Side-chain swaps in a minibinder against a DUF309 protein

A tryptophan flanked by charged side chains marks this mostly helical site on a bacterial DUF309 domain-containing protein. The binder is an 88-residue miniprotein that meets it with helices 1 and 3. All structures and outcomes here are computed predictions, and none has been measured.

Target sequence: MPEVRKKQLVRKQITVPGNLLRACEEFNSGRFFECHESLEEVWQEERGPVRDLYKGLIQVAAAFVHLSRGNYIGAERLCRTALGYLAPYRLEGALGFDIERICRDTEDAYARTRALGPERIREFDISRRPFYAFDPARLAAEAIRWRAWGFDEAGSPETRTITVAE

Starting design, the first baseline: MSKRDEEQDREFKEMAKKALKKVAKKIKRRAKTMDEKERERFEKEIEKLFKKNLDKFPNANEDDYFEGQHDFRDDVQDIFDSFDEESN

1. Q69F and D71E alter binder helix 3, where Q69 grazes target E40, and D71 forms a salt bridge with target K55 and a hydrogen bond with target Y85. The design ranks about level with the baseline and is set aside. The pose shifts, and neither new residue holds a contact. Fresh packing elsewhere, on target F33 and R69, may offset the loss.

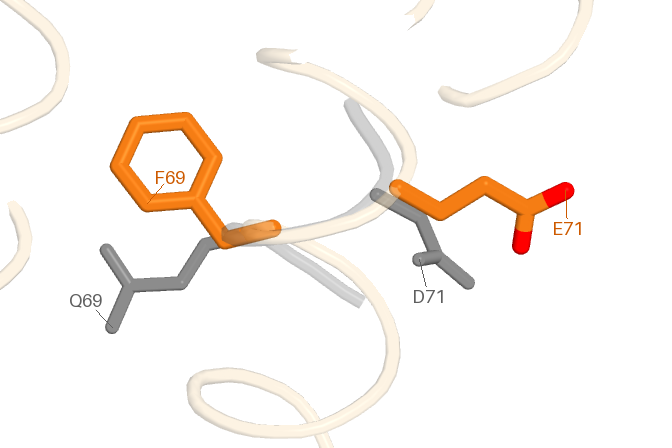
Q69F and D71E, old side chains in gray overlaid on the new pose in orange, with no target residue (otherwise blue) near enough to draw. Each close-up shows one of several predicted models, with close polar atoms joined by dashes; a bond that most other predictions lack is treated as absent in the text.

2. E62Q and D63N turn two helix 3 acids, neither in lasting contact with the target, into amides. The design ranks higher and becomes the baseline. In a shifted pose, both amides hydrogen-bond to target N71, while N63 also rests on target I73 and bonds to target G74 and R77. These polar contacts may explain the gain, though neither swap is tested alone.

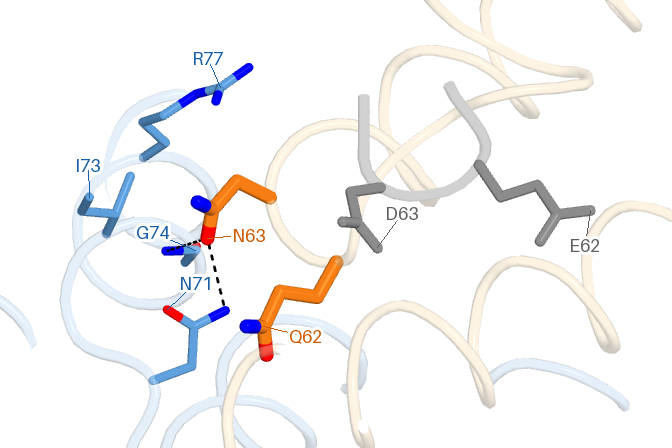
E62Q and D63N in the new pose, with target N71, I73, G74 and R77.

3. Q8A removes a helix 1 amide bonded to the backbone of target R69. H70L replaces a helix 3 histidine that lies against target W43 and hydrogen-bonds to target E40 and Q59. Predicted binding is weaker, so the baseline stands. The binder shifts, with A8 touching target N71 and L70 still against target W43. Neither new side chain can hydrogen-bond, which is the likely cost.

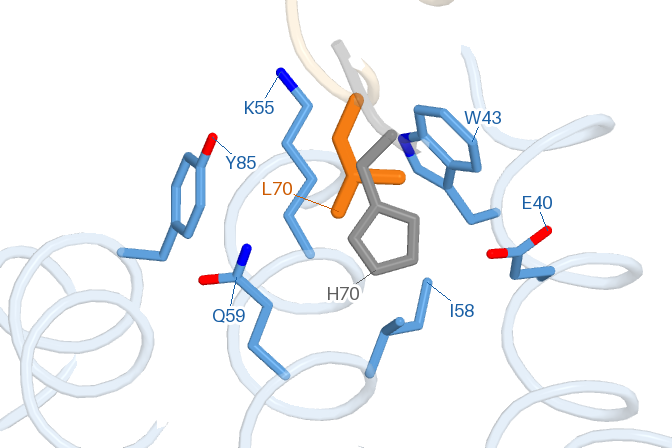
H70L among target E40, W43, K55, I58 and Q59.

4. E11S, on helix 1, replaces the salt-bridge partner of target R69. D74F, on helix 3, replaces an acid that touches target W43 and pairs with target R51 and K55. The design ranks far lower and is dropped. No reliable pose emerges, so the reason can only be inferred: both swaps withdraw negative charge from basic parts of the target.

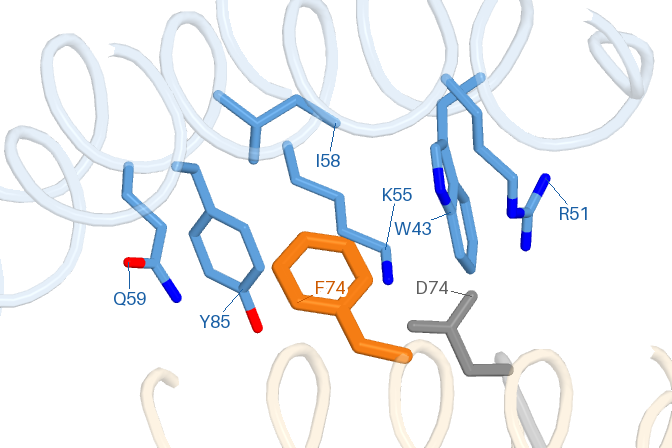
D74F with target W43, R51, K55 and their neighbours.

5. K26Y changes a helix 1 lysine that only brushes target Q44, and Q77H changes a helix 3 glutamine resting on target R47. The pair is predicted to be beneficial and is carried forward. Both rings lie against target Q44 and hydrogen-bond to its backbone, and H77 also bonds to target R51 while still touching target R47. Rings with polar groups plausibly suit this polar patch by combining packing with hydrogen bonding.

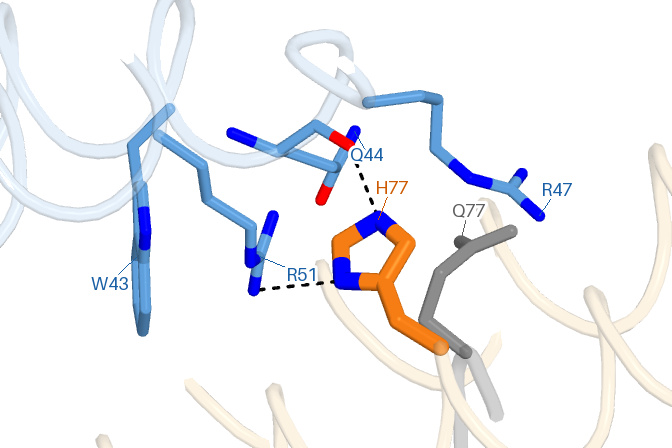
Q77H beside target W43, Q44, R47 and R51.

6. F66W and E67T are neighbours on helix 3. F66 sits in a pocket of target F33, H36, A62, V65, H66 and L78, while E67 leans on target R77 and L78. Predicted binding is much weaker, and neither swap is kept. The binder cannot be placed with confidence. Tryptophan may be too bulky for the pocket, though threonine, a poor helix former, could contribute.

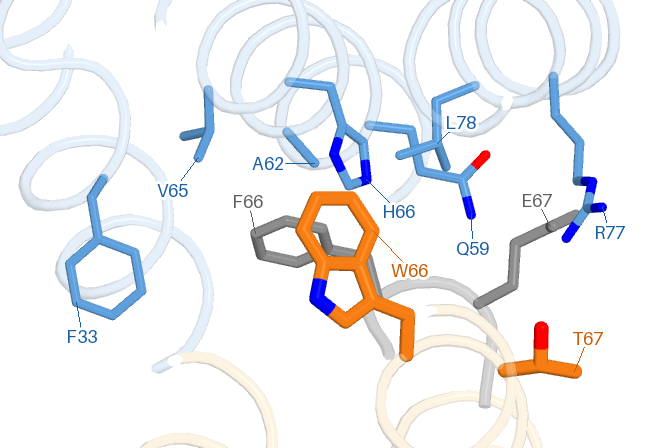
F66W and E67T overlaid on the baseline pose, with target F33, A62, V65, H66, R77 and L78.

7. Q8M replaces the binder glutamine hydrogen-bonded to target R69 and N71, and D74F replaces the aspartate paired with target R51 and K55. This design ranks far worse, leaving the baseline unchanged. Its pose is uncertain. Since it shares D74F with design 4, the loss of those salt bridges is the likeliest cause, although that swap never appears alone.

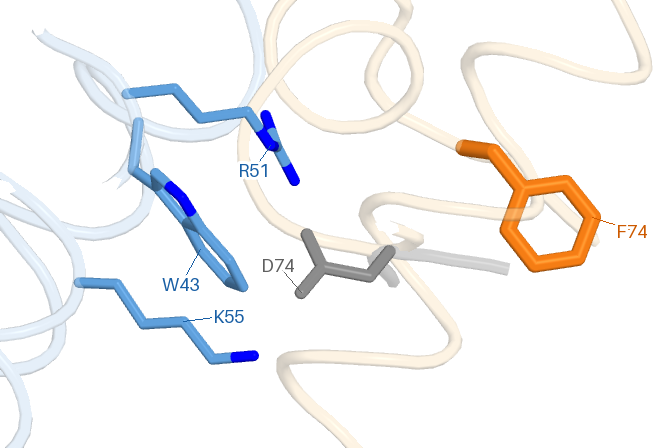
D74F overlaid on the baseline pose, with target W43, R51 and K55.

8. R30K alters a helix 1 arginine with no stable target contact, and D81V alters a helix 3 acid paired with target R47. Predicted binding is stronger, and both swaps enter the baseline. K30 forms a salt bridge with target E45, while V81 lies against target R47. The gain may come from the new charge pair, from valine covering the arginine's nonpolar stem, or from both.

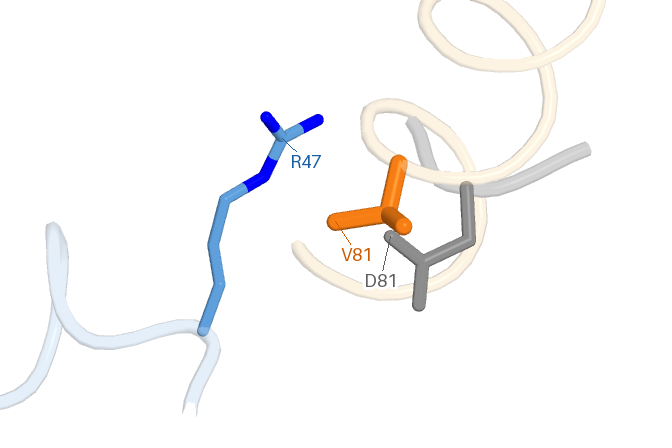
D81V next to target R47.

9. E67D shortens a helix 3 acid that skims target Q59, R77, L78 and T81. R73F, on the same helix, replaces an arginine that pairs with target E40, touches target W43 and bonds to target Q44. The combination is predicted to be neutral and is not adopted. D67 gains a salt bridge with target R77, and F73 covers target E40 and W43. Binder K22 now pairs with target E40, perhaps compensating for the arginine.

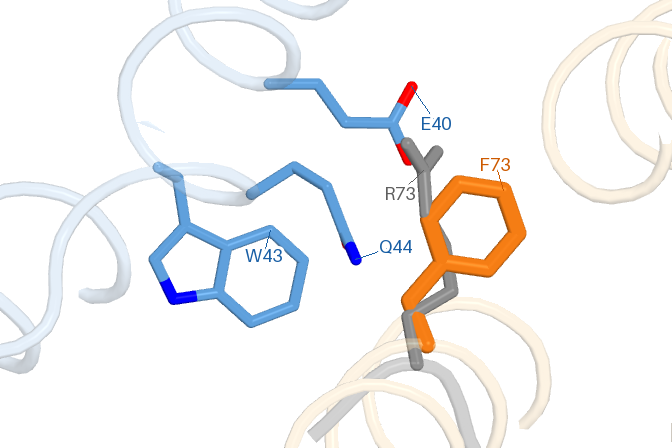
R73F with target E40, W43 and Q44.

10. H70L and R73F replace two binder residues that touch target W43 and make polar contacts with target E40. The design ranks much lower, and the baseline holds. Both new side chains still meet target W43, but the old polar bonds are gone. R73F is tolerated in design 9, whereas H70L also features in the decline of design 3, so suspicion falls on the histidine's loss, possibly compounded by removing both partners of target E40.

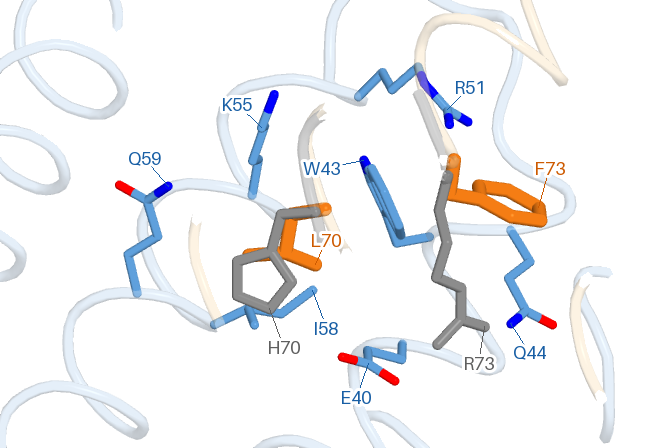
H70L and R73F among target E40, W43, Q44, I58 and Q59.

11. Y26H and V81A shrink binder residues that rest on target Q44 and R47, respectively. The swaps are predicted to be deleterious and are discarded. H26 still meets target Q44, but A81 has no settled contact, and binder R29 and K30 lose their salt bridges with target E45. A looser fit at this end of the interface is a plausible cause.

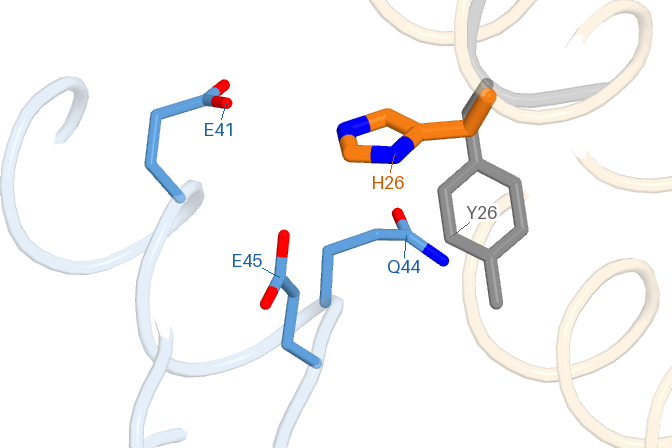
Y26H near target E41, Q44 and E45.

12. F66L changes the binder ring in the pocket around target A62 and V65, and V81D returns the valine on target R47 to aspartate. The design ranks lower, so the baseline stays. L66 reaches target A62 and V65 but misses the rest of the pocket, while D81 pairs with target R47 and R51. An underfilled pocket is a likely cost, though undoing part of design 8 may also matter.

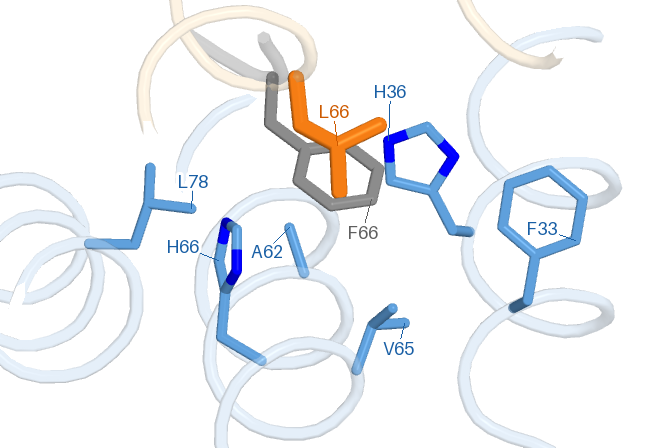
F66L among target F33, H36, A62, V65, H66 and L78.

13. M15R replaces a helix 1 methionine lying on target F33, and H77Y replaces the binder histidine that touches target R47 and hydrogen-bonds to target R51. The pair is predicted to be strongly deleterious and is left behind. There is no dependable pose to inspect. A charge beside the hydrophobic pocket could be responsible, as could a larger ring crowding the target arginines.

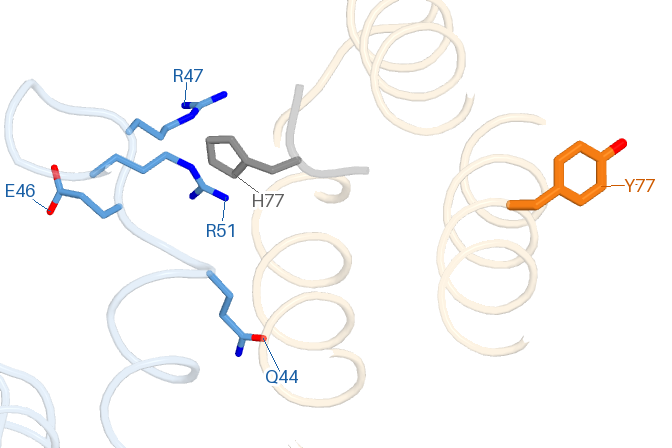
H77Y overlaid on the baseline pose, with target Q44, E46, R47 and R51.

14. H70N changes the binder histidine bonded to target E40 and Q59, and D84P changes an acid late in helix 3 that pairs with target R47. Predicted binding is far weaker, and the baseline is retained. The binder's placement is unresolved. Asparagine may be too short to reproduce the histidine's contacts, while proline removes a charge and probably disturbs the helix.

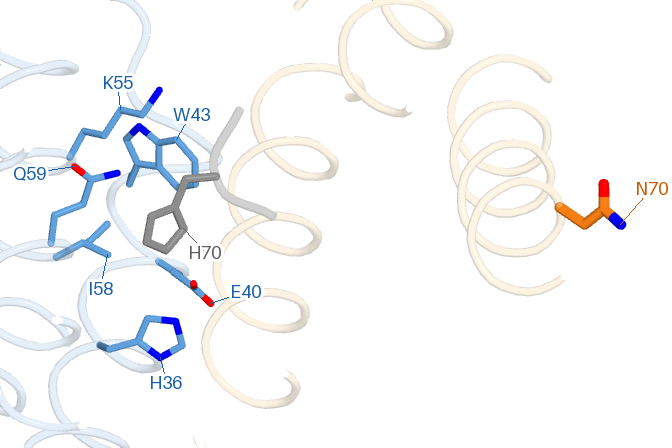
H70N overlaid on the baseline pose, with target E40, W43, I58 and Q59.

15. N63L and V81Y, both on helix 3, replace residues touching target I73 and R47, respectively. The design ranks worse and is not kept. Each new side chain meets the same partner as before, and binder H77 adds a hydrogen bond to the backbone of target E46. The contacts do not explain the decline.

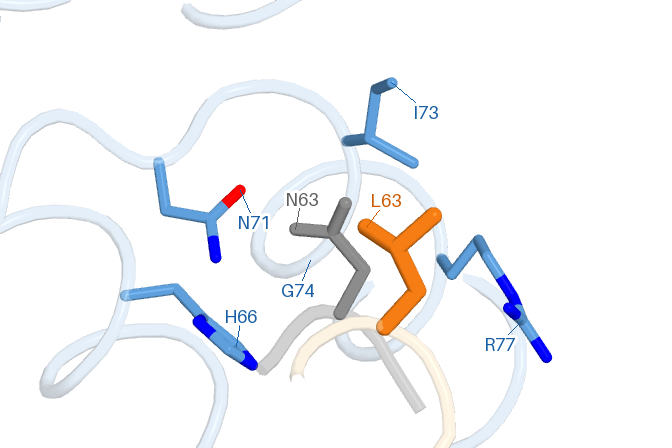
N63L with target H66, N71, I73, G74 and R77.

The best overall is design 8, which carries K26Y, R30K, E62Q, D63N, Q77H and D81V. It ranks far higher than the start, and its interface is predicted with confidence.

Final sequence: MSKRDEEQDREFKEMAKKALKKVAKYIKRKAKTMDEKERERFEKEIEKLFKKNLDKFPNANQNDYFEGQHDFRDDVHDIFVSFDEESN

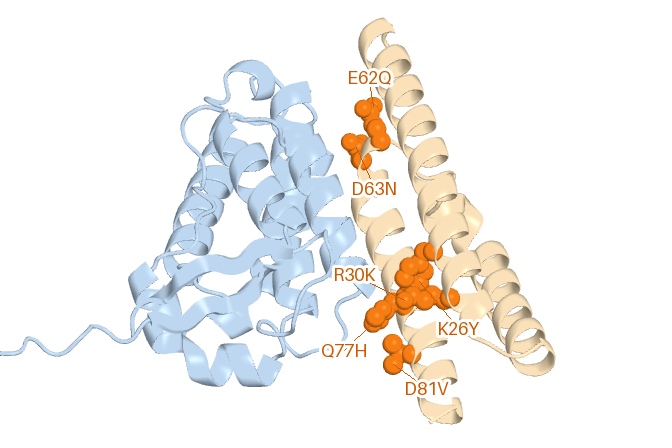
The final complex, with the target pale blue, the binder pale orange and side chains that differ from the start as orange spheres.

The predictions favor an interface carried by binder helix 3, although paired swaps make each assignment an inference. At its centre they favor phenylalanine at 66 to fill the pocket around target A62 and V65, histidine at 70 to bond with target E40 and Q59, and aspartate at 74 facing target R51 and K55. Around that core, they favor amides at binder 62 and 63, histidine at 77 and valine at 81 near target R47, tyrosine at 26 on target Q44, and lysine at 30 opposite target E45. Binder E11, M15 and D84 are prudent to keep, while binder positions 67, 69, 71 and 73 tolerate the swaps tried in designs 1 and 9. The predictions argue against resizing the side chain at binder 66, placing proline in helix 3, and trading the polar contacts of binder 70 or 74 for hydrophobic bulk.